The target, a putative carbohydrate-binding module domain-containing protein of glycosyl hydrolase family 98 from Actinomyces, possibly as a single domain: MKEDLYNVATTSKKKGIGARLRDSDGIEAELRLENRFHKLTFNAGQDNNSASSDLTLRVEIYKDGKSDQFVDILFNEIKPIEVDVTNVNALKIDLAPFNQNGNKYNGHASLTGVMFDMRLE

The starting design, a 90-residue minibinder: GLKFPFPLALLLLKKNGEYFIVLVPQSNPPRSEEEAARVEENLVRELRRIIREDPSQRESLLRQLERLKEEYPEGREMFERVIERVRRIQ

A model of the two together, with the target as the first chain:
Amino acid sequence: MKEDLYNVATTSKKKGIGARLRDSDGIEAELRLENRFHKLTFNAGQDNNSASSDLTLRVEIYKDGKSDQFVDILFNEIKPIEVDVTNVNALKIDLAPFNQNGNKYNGHASLTGVMFDMRLE
Amino acid sequence: GLKFPFPLALLLLKKNGEYFIVLVPQSNPPRSEEEAARVEENLVRELRRIIREDPSQRESLLRQLERLKEEYPEGREMFERVIERVRRIQ
Repeated sequence: MKEDLYNVATTSKKKGIGARLRDSDGIEAELRLENRFHKLTFNAGQDNNSASSDLTLRVEIYKDGKSDQFVDILFNEIKPIEVDVTNVNALKIDLAPFNQNGNKYNGHASLTGVMFDMRLE
Repeated sequence: GLKFPFPLALLLLKKNGEYFIVLVPQSNPPRSEEEAARVEENLVRELRRIIREDPSQRESLLRQLERLKEEYPEGREMFERVIERVRRIQ
């Protein structure tokens, strides 16, 4: 996982947090919010250098251990994600590769998931 | 003034059991030295938990803190304090 400049869909050189998801690897972003905020916003997408254009990036949100929502993002998509974090102590963001049929991808091709423009309010 | 890079929130990200530190813009930064100290204390508490569970992560976390210190000079004093405290975790 790495903060760097990424090319996502029609954007280029976008500063973000990228994670290479390979061999059914996922990534969990654990955010200790300590009830200090009410909103988290960010954009998510796949880095254009991902090895396959037919994988889906799933971004799943957990609030204090409970699943809240997920967003499926295709290659060449950018999706804004907005999370109400009022009274949330710990937030988890899970990035994982999926096949377009809805099953978790467990092959060897890699997908780089990118989160950018992240802001806490 | 505040002792933490204002206006950035410090977050811990986890991949495959390994933790990474990132800074995220926030619109509700600490409003007092006491709030800033509490944020710093909470960060050290989380790093202590991580290192006690997996001592091998100490060096990686220290390297990340050193990089953040250089990238964000306005937070240098806070990062220096956190680095010293992390070195002493047993």

The site consisted of several target strands and nearby loops. Binder strand 1 laid L11 and L13 against target M1, A29 and L31, while binder P25 and S27 formed backbone hydrogen bonds with target L120. The loop after binder strand 2 met target R36 and F37, and helix 1 faced target R32 and E34. All structures and binding outcomes described here were predicted by computation, and none was measured in an assay. Below, residues belong to the binder unless marked as the target's.

The first variant, Q to A at position 26 with N to Y at position 42, was predicted to be neutral. Alanine in the loop stayed against target F37 but could not hydrogen-bond to target R36. On helix 1, tyrosine traded a hydrogen bond to target E34 for one to the backbone of target R32. The starting design remained the baseline.

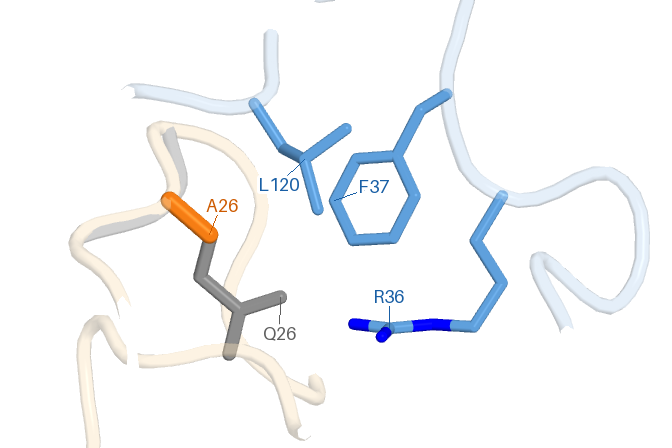
Q to A at position 26 beside target R36, F37 and L120, with the old side chain gray, the new one orange and target residues blue. The close-ups each come from a single predicted structure, whose polar contacts are dashed; the description keeps to bonds found in a majority of the models.

Changing K to Q at position 14 made no appreciable difference by the score. Both side chains on strand 1 only grazed the region around target E28, so there was apparently little to lose.

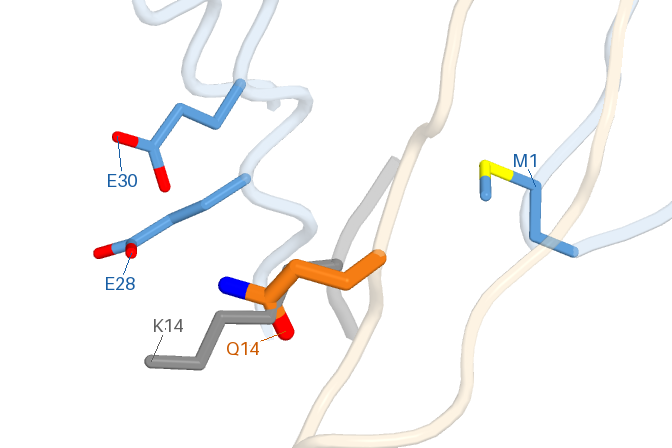
K to Q at position 14, with target M1, E28 and E30.

R to L at position 45 matched the baseline in silico. Neither helix residue held a lasting contact with the target, and a new salt bridge between binder E35 and target R36 brought no evident advantage.

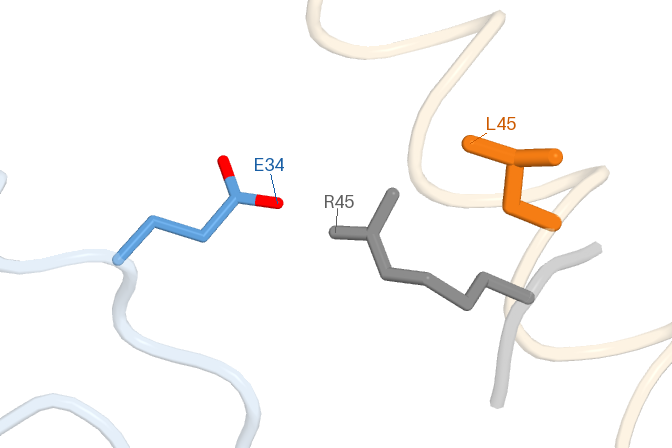
R to L at position 45, with target E34.

The loop mutation N to Y at position 16 was predicted to be neutral. Where asparagine had brushed target D25 and G26, tyrosine hydrogen-bonded to the backbone of target G26 and rested on target I27. Elsewhere Q26 lost its bond to target R36, perhaps offsetting the gain.

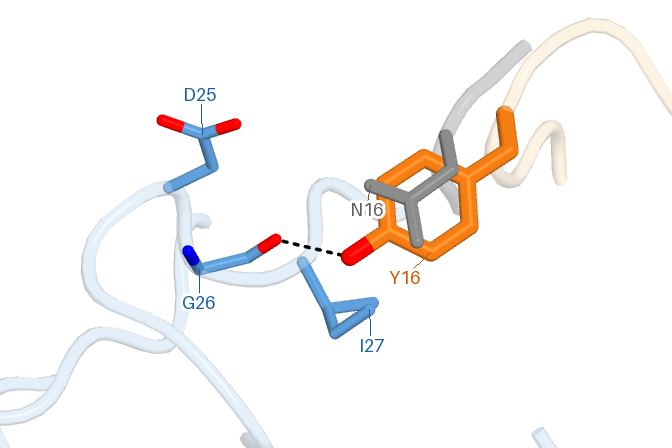
N to Y at position 16, with target D25, G26 and I27.

L to V at position 13, combined with R to M at position 49, was level with the baseline by the score. The shorter valine retained target A29 and L31 but no longer reached target M1. Methionine removed a positive charge from beside target R32 without forming a contact of its own.

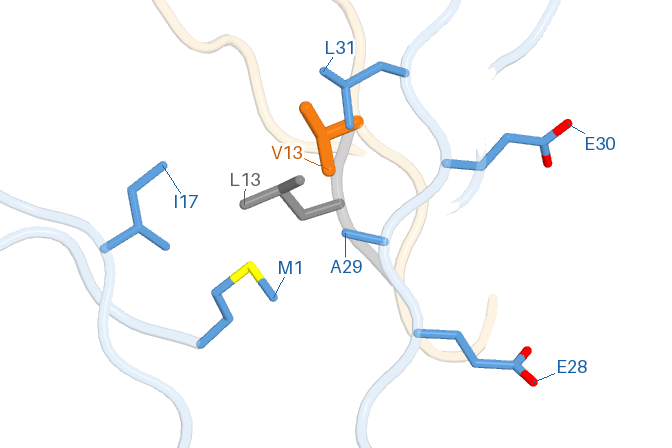
L to V at position 13, with target residues including M1, A29 and L31.

A variant carrying Q to L at position 26 and S to Y at position 27 neither outperformed nor underperformed in silico. Leucine left target R36 and F37 for target L120, and tyrosine lay against target R119 without serine's backbone bond to target L120. New salt bridges from helix 1 may have compensated.

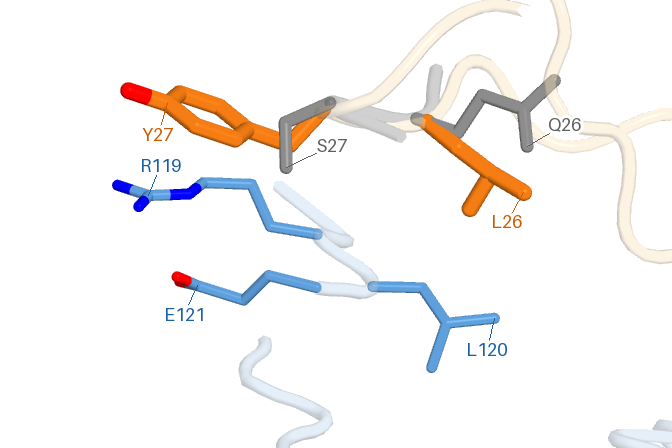
Q to L at position 26 and S to Y at position 27, with target R119, L120 and E121 and the old binder overlaid on the new pose.

L to P at position 12 with K to P at position 14 was predicted to be strongly deleterious. The original residues had only light contacts around target E28 to L31, yet the variant could not be placed reliably on the target. Proline lacks an amide hydrogen and fits poorly within a strand, so the pair probably disrupted strand 1.

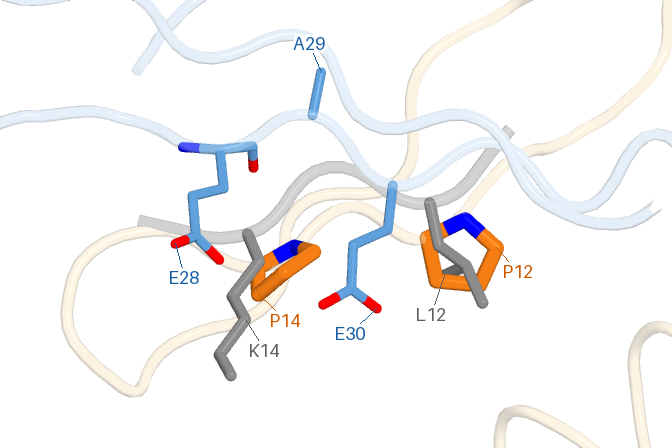
L to P at position 12 and K to P at position 14, overlaid on the earlier pose beside target E28, A29 and E30.

With K to R at position 14, the score was essentially unchanged. Arginine turned a glancing contact into a salt bridge with target E28. Such pairs often yield little at a protein surface, where water competes for both charges.

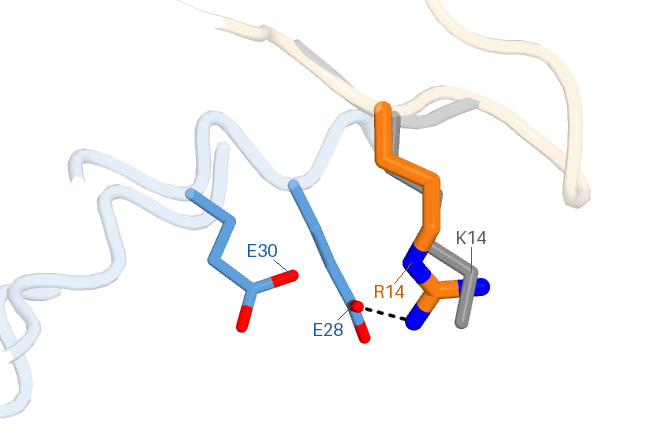
K to R at position 14, with target E28 and E30.

N to V at position 42 was far superior by the score and entered the baseline. Valine gave up the hydrogen bond to target E34 and nestled against both target R32 and E34, while L11 and N28 gained packing elsewhere. A compact nonpolar group plausibly suited the hydrocarbon stems of these charged residues. The bulkier tyrosine had touched both without benefit, although alongside another mutation.

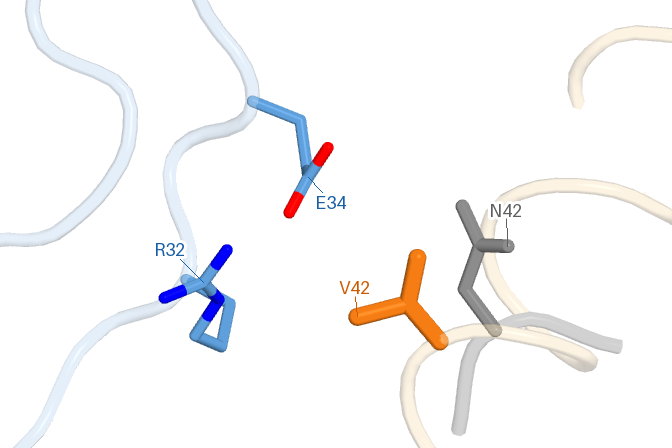
N to V at position 42, with target R32 and E34.

L to H at position 13, together with Q to W at position 26, underperformed the new baseline in silico. The more polar histidine lost leucine's packing with target M1, I17 and A29, and neighbouring L12 lost its backbone bond to target E30. Tryptophan retained only target F37 among glutamine's partners. Either mutation could have been responsible.

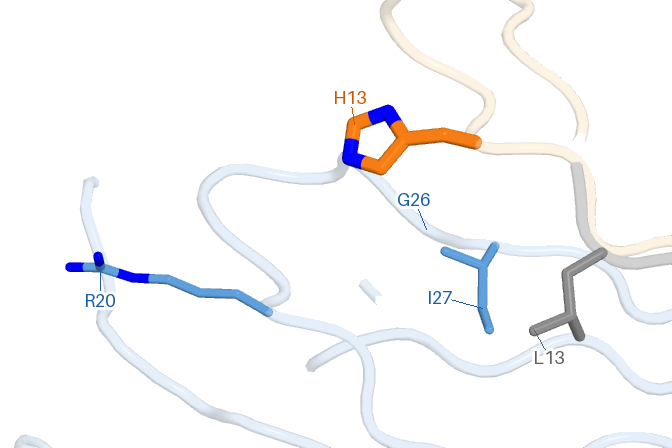
L to H at position 13, with target R20, G26 and I27 and the old binder overlaid on the new pose.

The variant with P to W at position 25 was markedly inferior by the score. The backbone bond from this strand 2 position to target L120 survived, but N28 lost its contacts with target F37 and the backbone of target R36. Proline's rigid ring may have helped to position the following loop.

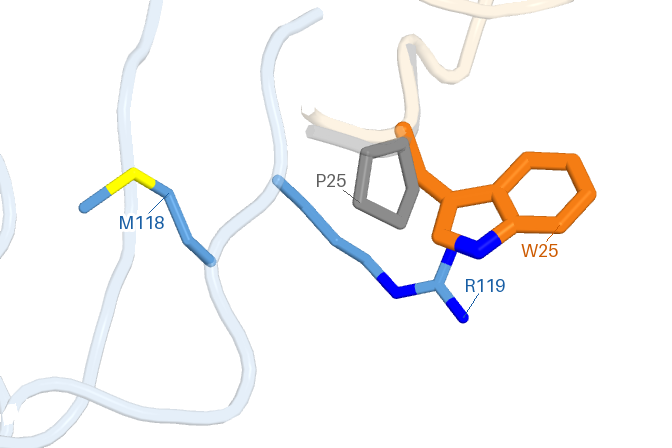
P to W at position 25, with target M118 and R119.

L to Y at position 10 and E to R at position 18 were together predicted to be beneficial, and both were carried forward. Neither strand position had engaged the target before; afterwards tyrosine merely skimmed target R32, and arginine had no regular partner. Although S27 gained a hydrogen bond to target R119, the contacts did not clearly explain the improvement.

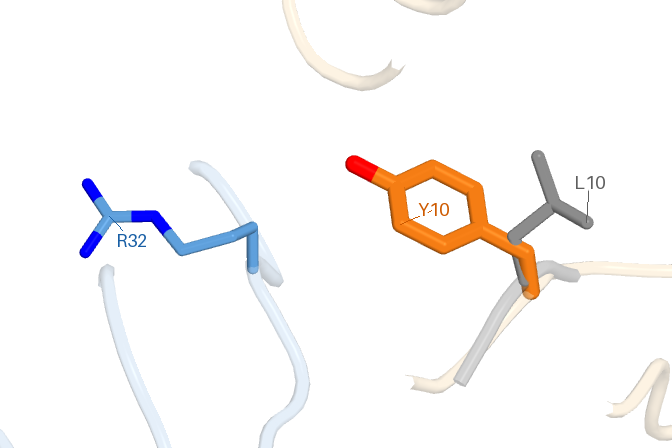
L to Y at position 10, with target R32.

Pairing Q to F at position 26 with V to H at position 39 gave a variant inferior by the score. Phenylalanine abandoned target R36 and F37 for target M118, R119 and L120, while histidine on helix 1 lost valine's close packing with target R36. The binder shifted, and K15 and F20 parted from target M1, suggesting that the new contacts came at the expense of the wider fit.

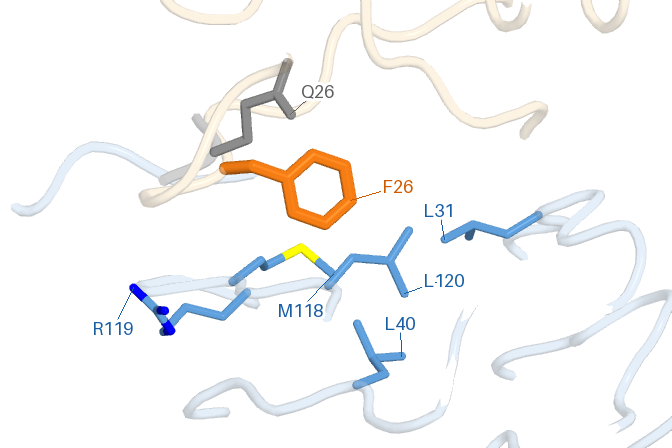
Q to F at position 26, with target residues including M118, R119 and L120 and the old binder overlaid on the new pose.

K to R at position 15 underperformed by a wide margin in silico. In the baseline, this strand 1 lysine lay against target M1, A19 and I27, hydrogen-bonded to the backbone of target R20 and formed a salt bridge with target D25. Arginine kept only the hydrogen bond. Since the charge was conserved, the likely difficulty was fitting a broad guanidinium group where a slender chain had been.

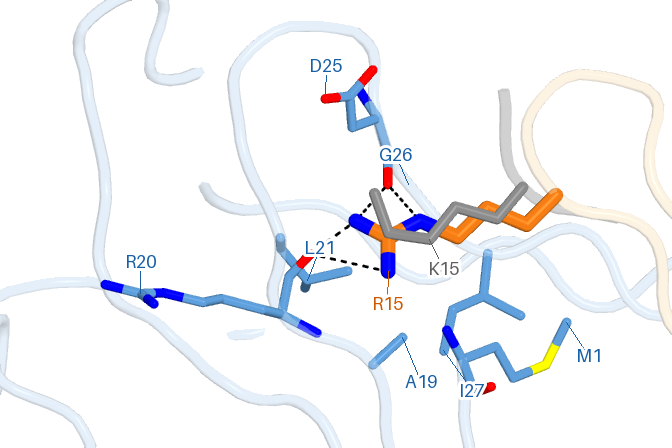
K to R at position 15, with target residues including M1, A19, R20, D25 and I27.

The combination of L to V at position 13 and K to M at position 15 was predicted to be deleterious. Valine exchanged target M1, I17 and A29 for target L31, and methionine offered packing but neither of lysine's polar bonds. The binder moved, with the L12 backbone pairing to target R32 instead of target E30. The original residues may jointly have held the strand in register.

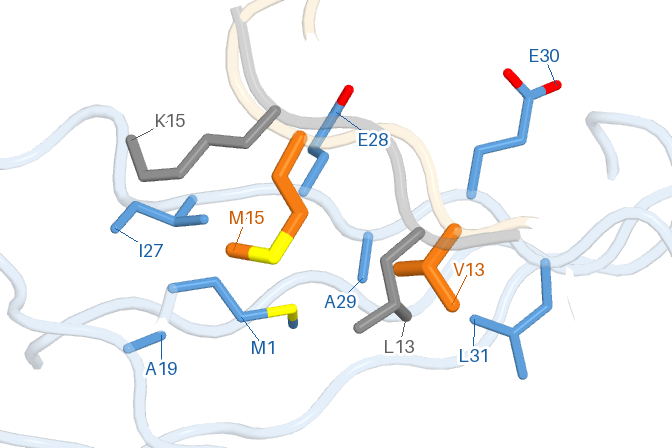
L to V at position 13 and K to M at position 15, with target residues including M1, I27, A29 and L31 and the old binder overlaid on the new pose.

L to G at position 13 with K to R at position 14 proved inferior by the score. Arginine preserved the backbone bond to target E28 and added a salt bridge, but glycine forfeited the packing with target M1, I17 and A29. Glycine was the likelier cause, as the arginine mutation alone had been neutral, though on an earlier baseline.

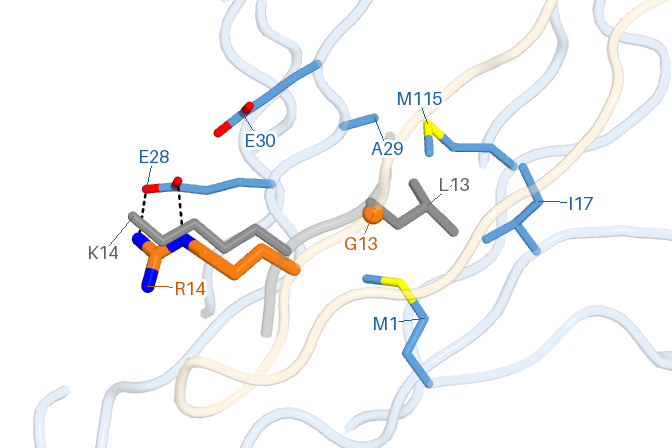
L to G at position 13 and K to R at position 14, with target residues including M1, I17, E28 and A29.

A to Q at position 9 with V to I at position 39 outperformed the baseline in silico and replaced it. Alanine on strand 1 had scarcely reached target F37 and L120, whereas glutamine lay against both and hydrogen-bonded to target R36. Isoleucine maintained valine's contact with target R36. Glutamine's reach offered a plausible explanation, but neither mutation was tried alone.

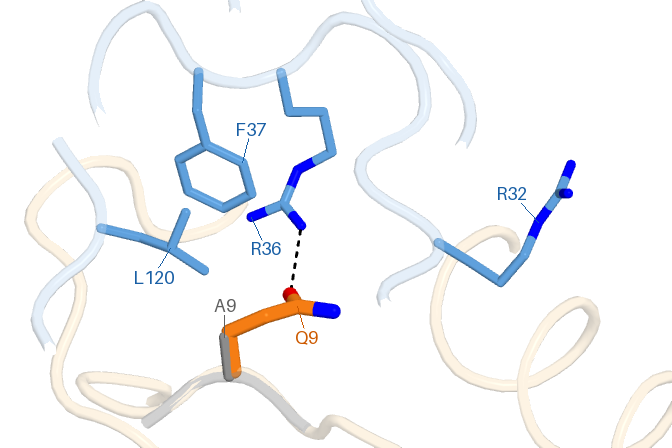
A to Q at position 9, with target R32, R36, F37 and L120.

P to W at position 30 was predicted to be highly deleterious. Neither loop residue touched the target consistently, yet Q9 and N28 lost hydrogen bonds to target R36, and Q9 left target F37. The effect was presumably indirect, through a change in the loop's shape or stiffness.

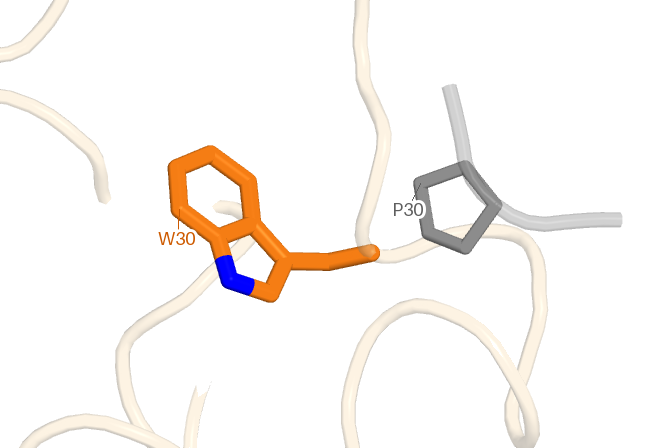
P to W at position 30, with the old binder overlaid on the new pose and no target residue near enough to draw.

The best design thus combined N to V at position 42, L to Y at position 10, E to R at position 18, A to Q at position 9 and V to I at position 39. It was far superior to the start by the score, and its interface was predicted with confidence.

Its sequence: GLKFPFPLQYLLLKKNGRYFIVLVPQSNPPRSEEEAARIEEVLVRELRRIIREDPSQRESLLRQLERLKEEYPEGREMFERVIERVRRIQ

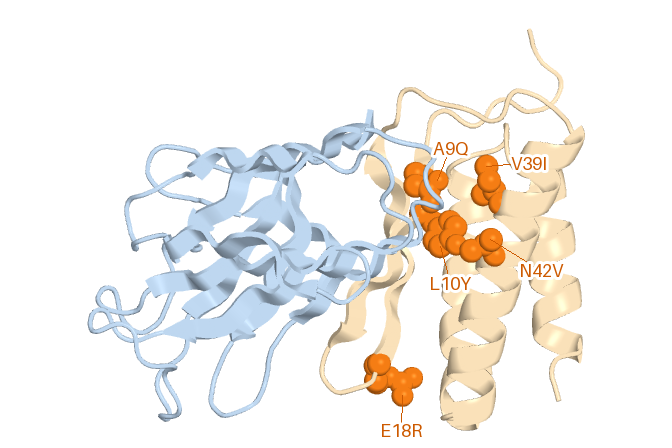
The final complex, with the target pale blue, the binder pale orange and side chains that differ from the start as orange spheres.

For this target, the predictions favored backbone pairing along two edges: binder positions 12 and 14 with target E30 and E28, and positions 25 and 27 with target L120. Nonpolar L11, L13, V22 and V24 covered the adjoining hydrophobic surface, and lysine was preferred at position 15. On helix 1, the clearest preference was for compact valine at position 42, against target R32 and E34. Glutamine at 9 with isoleucine at 39 was favored around target R36 and F37, alongside N28; tyrosine at 10 with arginine at 18 also helped, for unclear reasons.

The predictions disfavored paired prolines in strand 1, arginine at 15, tryptophan in place of P25 or P30, and combinations that put histidine or glycine at 13 or displaced the binder. Extra salt bridges and peripheral hydrogen bonds alone offered little predicted benefit.